User: The target is pyridoxamine 5'-phosphate oxidase from bacteria.

Target sequence: MLLKDYFEQMNGTGVLATADANGIVNSAIYAKPHVTENGQLVFLMRERTSYSNIRNNPAASFMFIESGAGYKGLRLRLQKVGEEVNEQLLAEMTRSWISRDEDVALGPKHLVVFAVEQARNLVGDGEPGLTWNPE

Starting binder: NSNLSPEEKRELQKEALAIAKELFKQGKGKEAVALAEDIARFVVEHLPEGAFIAQDLDDVLTFLAELKANGLTVNEKVVAALKKEYFDMVDD

The two are predicted to dock like this:
Amino acid sequence: MLLKDYFEQMNGTGVLATADANGIVNSAIYAKPHVTENGQLVFLMRERTSYSNIRNNPAASFMFIESGAGYKGLRLRLQKVGEEVNEQLLAEMTRSWISRDEDVALGPKHLVVFAVEQARNLVGDGEPGLTWNPE
Amino acid sequence: NSNLSPEEKRELQKEALAIAKELFKQGKGKEAVALAEDIARFVVEHLPEGAFIAQDLDDVLTFLAELKANGLTVNEKVVAALKKEYFDMVDD
Repeated sequence: MLLKDYFEQMNGTGVLATADANGIVNSAIYAKPHVTENGQLVFLMRERTSYSNIRNNPAASFMFIESGAGYKGLRLRLQKVGEEVNEQLLAEMTRSWISRDEDVALGPKHLVVFAVEQARNLVGDGEPGLTWNPE
Repeated sequence: NSNLSPEEKRELQKEALAIAKELFKQGKGKEAVALAEDIARFVVEHLPEGAFIAQDLDDVLTFLAELKANGLTVNEKVVAALKKEYFDMVDD
């Protein structure tokens, strides 16, 4: 199963972990990322602690906990590779129910791009049967 | 309902939202709005119990916005309460 298809099909809670240059960690709830055709993840990030952290430390971890019974999901080790300027993608990733005034009040938005370095099951030592690179 | 588990409350919300969407498809806009507003109140009321996740709030807010986009009047106090809870949960 492609990681892109997994996120399109699965509902759950996403937690993005980041750290500053000194290793002080932050965890925050983020919506599911967009998966690019080359298997990278794009997160919509406002200028909060997580965004400040990845400006000086590209390491991140994304934990995705599937809704429903039990602890199913995945853990992704991530490395920031850059930011993208893409107004269409930015609009698509912005919640449709947010008004223009609300959006401005929440602050600037950034499309931050991460490479997936490793994928693990949420629980246990196994790897998910997921691919994130085109064949 | 205080007798339902968090999981049962989440399933009830999903079923009710599907019904509201079906009412809207059938042209029963006032009934769809009334049910969607009741769902929003239910979600806000039971958040402290851990019954709902951010995706659940997003689903209800998305449908309320769709109803408004189709010219239906929605109680803005209800919408604002649900939005506030979403913004408190999520950094995006």

Model: All structures and binding outcomes here are computed, not measured.

User: The first trial changes the binder's isoleucine 53 to leucine, leucine 61 to phenylalanine and alanine 65 to glutamate. What happens?

Model: It is predicted to bind much worse. Originally, Ile53 rests against target Gly12, and Leu61 and Ala65 against target Trp97. The mutant has no reliable pose, so crowding or charge beside the tryptophan is only a possible explanation. The starting binder remains the working design.

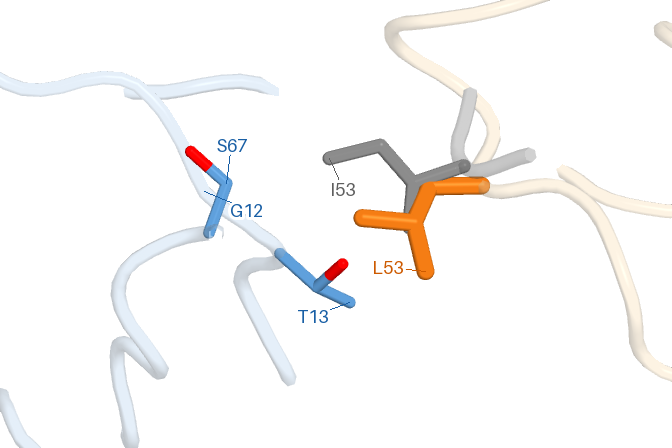
Isoleucine 53 to leucine near target Gly12, Thr13 and Ser67, with old side chains gray, new ones orange and target residues blue. Dashes in these pictures mark polar contacts in a single prediction; the text follows the consensus of the predictions, so the two can differ.

User: What about valine 90 to leucine and aspartate 91 to isoleucine?

Model: Computed binding is essentially unchanged, and neither mutation is kept. Leu90 meets target Ile29 as valine does. Ile91 gives up hydrogen bonds to target Ile29 and Arg48, but binder Asp92 trades its bond to target Arg46 for bonds to Asn26 and Tyr30, perhaps compensating.

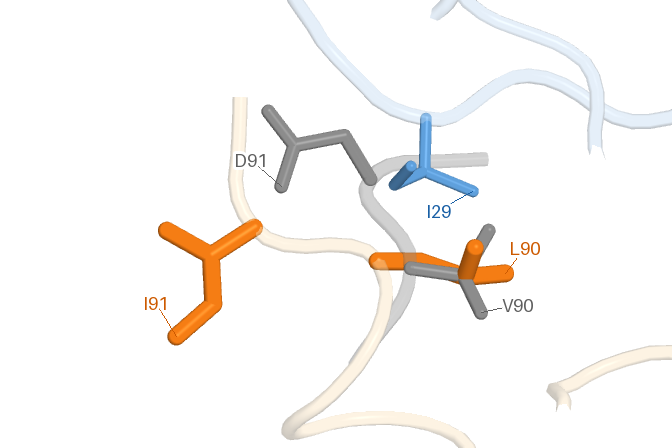
Valine 90 to leucine and aspartate 91 to isoleucine near target Ile29, with the old binder overlaid on the new pose.

User: And aspartate 58 to asparagine with valine 90 to aspartate?

Model: Computed binding goes down sharply. Asn58 still hydrogen-bonds to target Trp97 but, being neutral, cannot form the salt bridge with target Arg95. Charged Asp90 leaves the hydrophobic target Ile29, and binder Asp91 loses its backbone bond to that residue. Either mutation could be responsible.

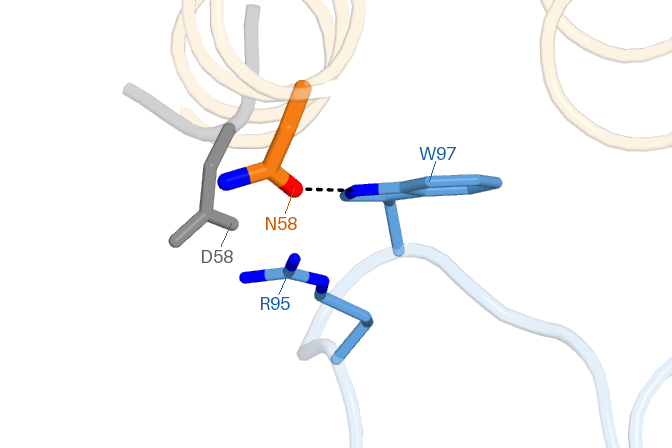
Aspartate 58 to asparagine beside target Arg95 and Trp97.

User: How do leucine 61 to glycine and aspartate 92 to tyrosine fare?

Model: They are predicted to diminish binding greatly, leaving no trustworthy pose. Glycine removes the side chain lying against target Trp97 and tends to loosen helices. Tyrosine may also be too bulky where Asp92 meets target Tyr30 and Arg46.

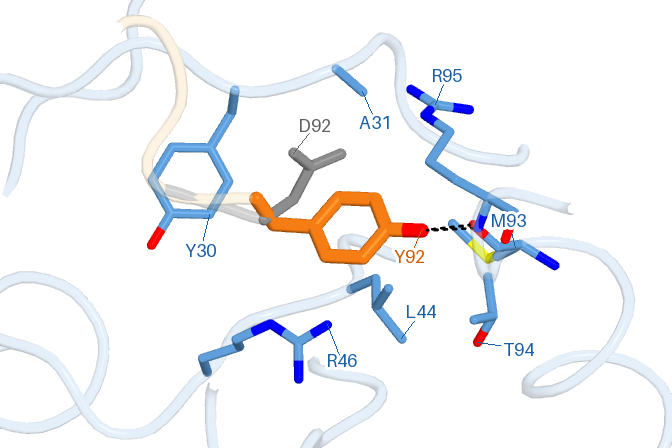
Aspartate 92 to tyrosine, with target Tyr30, Ala31, Leu44 and Arg46.

User: Suppose arginine 10 goes to glutamine and aspartate 92 to asparagine?

Model: The pair is predicted to boost binding and enters the working design. Position 10 loses only a faint contact with target Gly68. Asn92 stays against target Tyr30, adds Leu44, and hydrogen-bonds to the backbones of target Ala31 and Leu44. Its amide can both donate and accept hydrogen bonds, which plausibly helps, though the mutations are not separated.

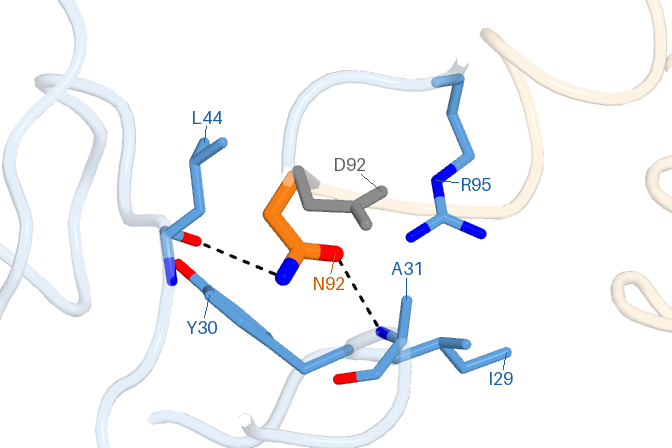
Aspartate 92 to asparagine among target Tyr30, Ala31 and Leu44.

User: What do alanine 65 to leucine and phenylalanine 87 to aspartate do?

Model: Computed binding goes down. Leu65 keeps alanine's contact with target Trp97. Asp87 gains a salt bridge to target Arg95 but abandons the phenyl ring's contacts with target Trp97, Ile98 and Leu106. The ion pair probably cannot replace that hydrophobic packing.

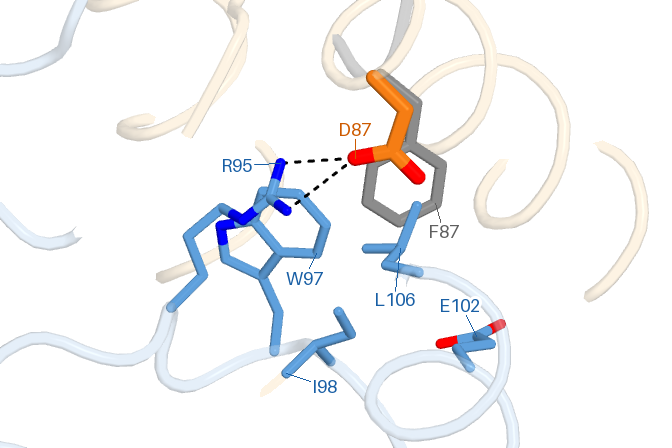
Phenylalanine 87 to aspartate near target Arg95, Trp97, Ile98 and Leu106.

User: And asparagine 1 to serine with alanine 54 to proline?

Model: This version is predicted to bind better and becomes the working design. Position 1 has no lasting target contact either way. Unlike alanine, Pro54 grazes target Thr13 and Ile29. Proline may also steady the start of the third helix, but such light contacts leave the cause uncertain.

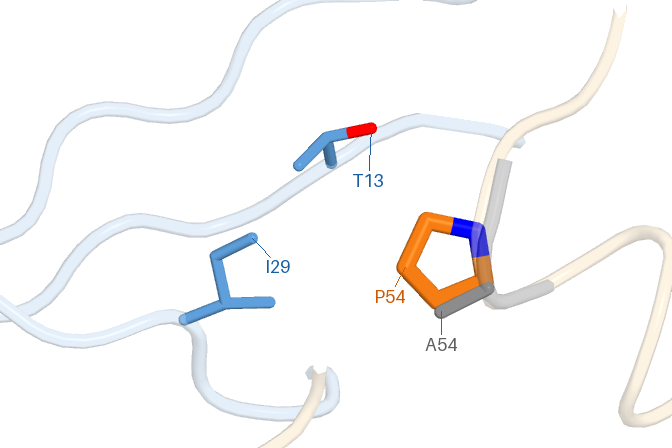
Alanine 54 to proline beside target Thr13 and Ile29.

User: How about isoleucine 53 to methionine, leucine 61 to phenylalanine and phenylalanine 87 to tyrosine?

Model: Computed binding goes down a long way, and the pose shifts. Position 53 moves from target Gly12 to Thr13, and binder Gln55 loses target Asn11. Phe61 and Tyr87 still meet target Trp97, but Tyr87 loses target Ile98 while gaining a backbone hydrogen bond to Arg48. The larger side chains may push the binder out of place.

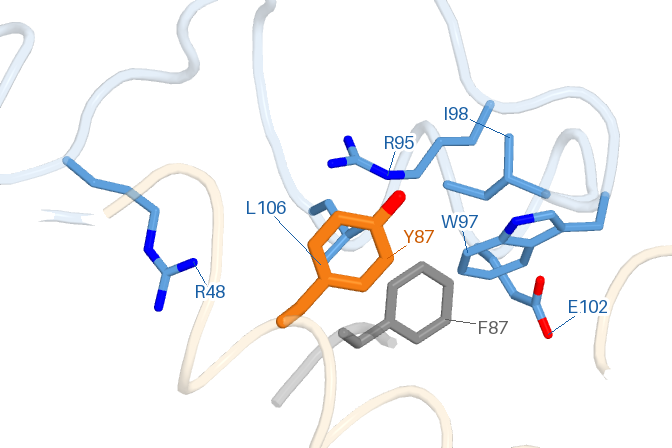
Phenylalanine 87 to tyrosine, with target Arg48, Trp97, Ile98 and Leu106.

User: What follows from isoleucine 53 to histidine, glutamine 55 to histidine and aspartate 91 to glycine?

Model: The binder is predicted to bind worse. The histidines hydrogen-bond to target Thr13 and Ser67, replacing the contacts with target Gly12 and Gln55's bond to target Asn11. Gly91 retains the backbone bond to target Ile29 but stops touching Ala28 and Tyr30. Binder Asn92 also loses its bonds to target Ala31 and Leu44, so the losses plausibly outweigh the gains.

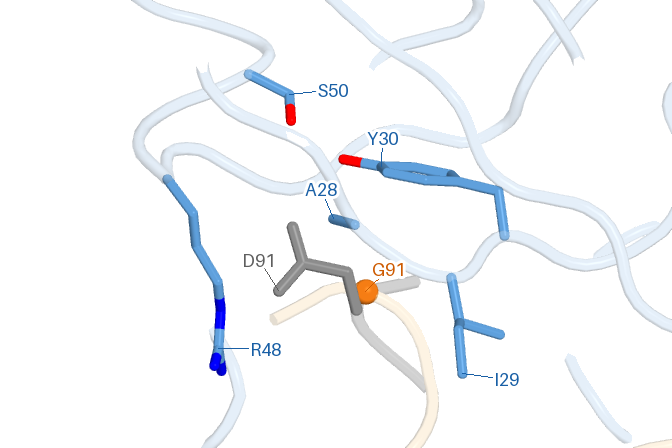
Aspartate 91 to glycine near target Ala28, Ile29, Tyr30 and Arg48.

User: And glutamine 13 to methionine, histidine 46 to tyrosine and leucine 67 to glutamine?

Model: Computed binding goes up, and all three join the working design. None of these helical positions holds a target contact before or after. Binder Phe87 newly touches target Glu102, but the contacts do not really explain the gain. An indirect effect through the binder's fold is possible.

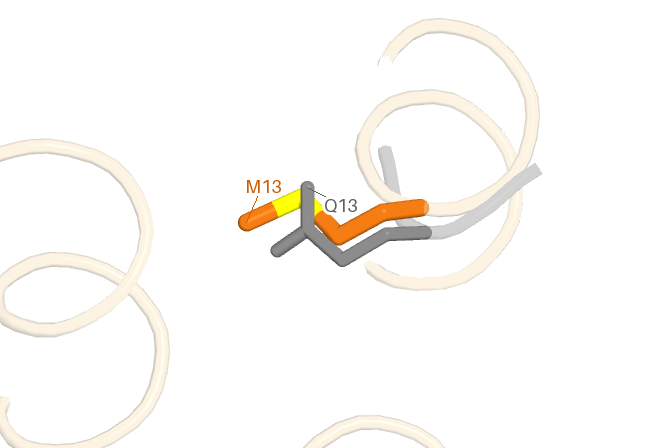
Glutamine 13 to methionine, with no target residue close enough to draw.

User: What about glutamine 55 to threonine and methionine 89 to isoleucine?

Model: Predicted binding holds about level, so the working design stays. The shorter Thr55 touches target Asn11 but loses the hydrogen bonds to it and to Gly12. Ile89 sits more firmly against target Ile29 than methionine does, possibly offsetting that loss.

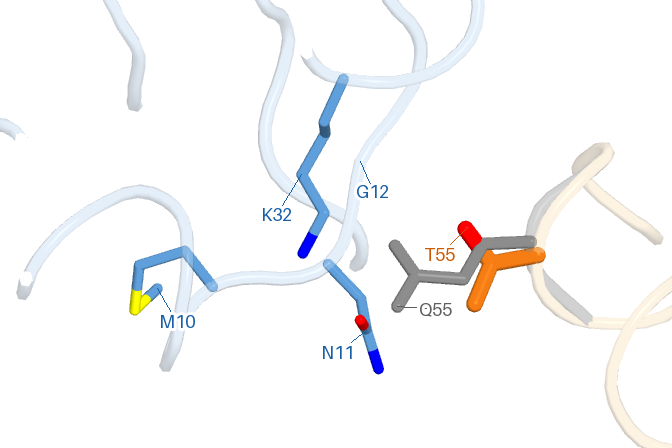
Glutamine 55 to threonine beside target Asn11 and Gly12.

User: Suppose isoleucine 53 goes to valine and proline 54 to alanine?

Model: That is predicted to diminish binding. The smaller Val53 leaves target Gly12 and only brushes Thr13, while Ala54 loses proline's light contacts with target Thr13 and Ile29. This fits a benefit from proline, without isolating it.

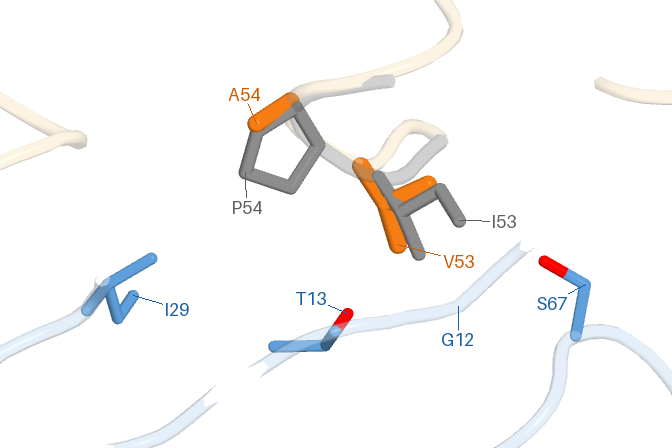
Isoleucine 53 to valine and proline 54 to alanine near target Gly12, Thr13 and Ile29.

User: How do serine 1 to asparagine, glutamine 10 to arginine and asparagine 92 to glutamine fare?

Model: Together they are predicted to bind worse. Position 1 still has no stable contact, and position 10 remains marginal. Gln92 lies against target Arg46, losing asparagine's hydrogen bonds and its packing with target Tyr30 and Leu44. The amide may need the shorter side chain to fit.

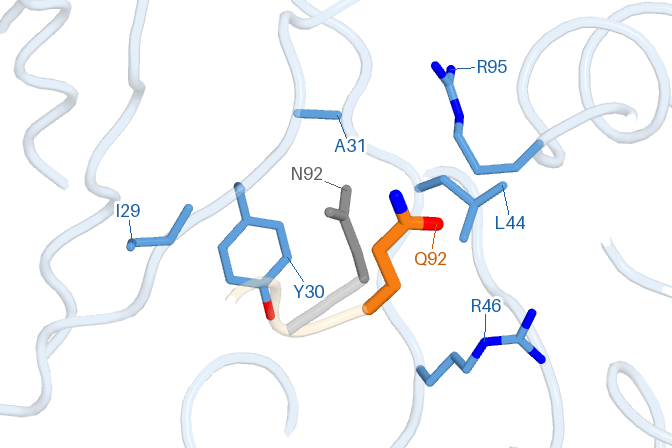
Asparagine 92 to glutamine among target Tyr30, Ala31, Leu44 and Arg46.

User: And glutamine 10 to arginine with asparagine 92 to aspartate?

Model: Computed binding goes down, consistent with the gain from the opposite mutations. Arg10 only skims target Ser67. Asp92 retains most of asparagine's contacts but, with no side-chain donor, loses the hydrogen bond to target Leu44's backbone. Binder Asp91 also loses its salt bridge with target Arg48.

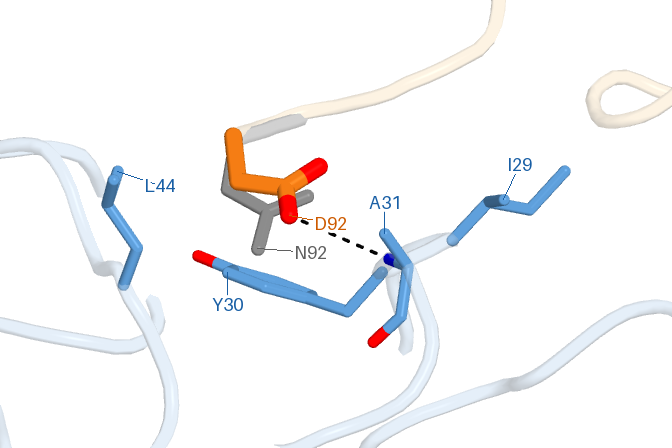
Asparagine 92 to aspartate near target Tyr30, Ala31 and Leu44.

User: What about threonine 62 to tryptophan and asparagine 92 to alanine?

Model: They are predicted to diminish binding. Trp62 packs against target Trp97, which threonine scarcely reaches. Ala92 keeps target Tyr30 and Leu44 as neighbors and bonds to Ala31 through its backbone, but loses the hydrogen bonds to target Leu44 and Arg46. The missing amide may matter, though the bulky tryptophan could contribute.

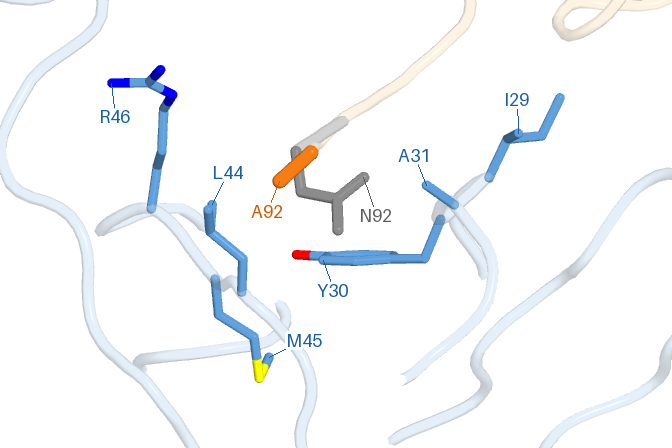
Asparagine 92 to alanine, with target Tyr30, Ala31, Leu44 and Arg46.

User: And leucine 61 to glutamine, lysine 83 to arginine and phenylalanine 87 to arginine?

Model: This mutant is predicted to bind far worse, with no dependable pose. All three original residues touch target Trp97, and Lys83 also bonds to its backbone and forms a salt bridge with target Glu102. Making two hydrophobic positions polar probably undermines this cluster, while the effect of Arg83 is unknown.

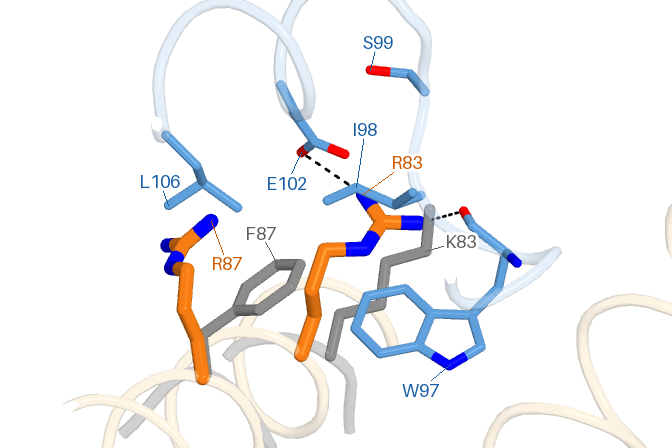
Lysine 83 and phenylalanine 87 to arginine near target Trp97, Ile98, Glu102 and Leu106.

User: What happens with phenylalanine 87 to tyrosine and asparagine 92 to histidine?

Model: Computed binding goes down steeply. Tyr87 keeps target Trp97 and Leu106 but loses Ile98 and Glu102, suggesting that its hydroxyl fits poorly. His92 retains the backbone bond to target Arg46 but exchanges Tyr30, Ala31 and Leu44 for Leu106. Both sites may contribute.

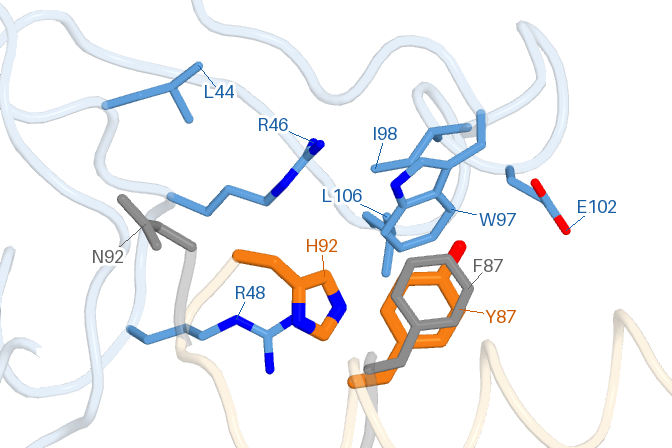
Phenylalanine 87 to tyrosine and asparagine 92 to histidine, with target Leu44, Arg46, Trp97 and Leu106.

User: How about proline 54 to valine, glutamine 55 to tryptophan and phenylalanine 87 to asparagine?

Model: The combination is predicted to diminish binding greatly. Val54 grazes target Gly12 instead of Thr13 and Ile29. Trp55 spreads across target Asn11, Gly12, Ala31 and Lys32, though it loses the hydrogen bond to Asn11. Small, polar Asn87 retains only target Leu106, and the lost aromatic packing is a likely cost.

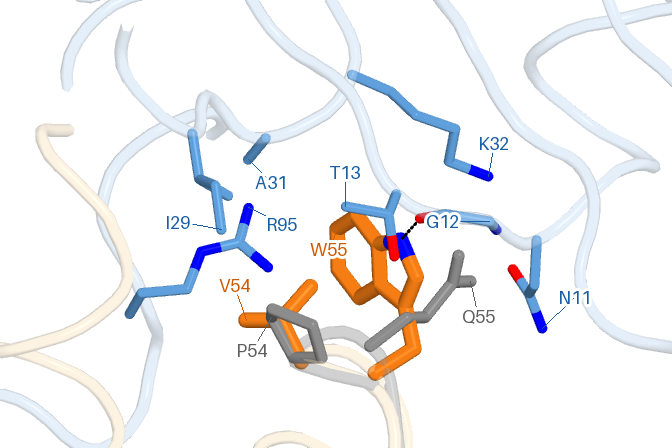
Proline 54 to valine and glutamine 55 to tryptophan near target Asn11, Gly12, Ala31 and Lys32.

User: Which design comes out best overall?

Model: The working design from trial 10 is predicted to bind far better than the start, with a confidently modelled interface. It carries Ser1, Gln10, Met13, Tyr46, Pro54, Gln67 and Asn92.

Final sequence: SSNLSPEEKQELMKEALAIAKELFKQGKGKEAVALAEDIARFVVEYLPEGAFIPQDLDDVLTFLAEQKANGLTVNEKVVAALKKEYFDMVDN

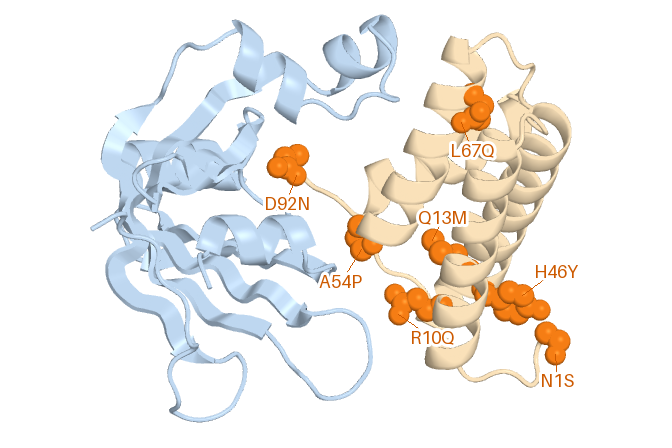
The final complex, with the target pale blue, the binder pale orange and side chains differing from the start as orange spheres.

User: What does this target want from a binder?

Model: The predictions favor surrounding target Trp97 with binder Leu61, Ala65, Tyr86 and Phe87, whose nonpolar ring also reaches target Ile98 and Leu106. Beside them, an acidic residue at 58 pairs with target Arg95, and lysine at 83 with target Glu102.

At the binder's tail, they favor Asp91 against target Ile29 and Arg48, and a short amide at 92 bonding to the backbones of target Ala31 and Leu44. Ile53, Pro54 and Gln55 suit the stretch from target Asn11 to Thr13, although positions 55 and 91 tolerate some replacements.

They argue against replacing Phe87, even with tyrosine, and against swapping Leu61 for glycine or a polar or aromatic residue, putting charge at 90, or enlarging Asn92. Because every trial combines mutations, these preferences remain inferences.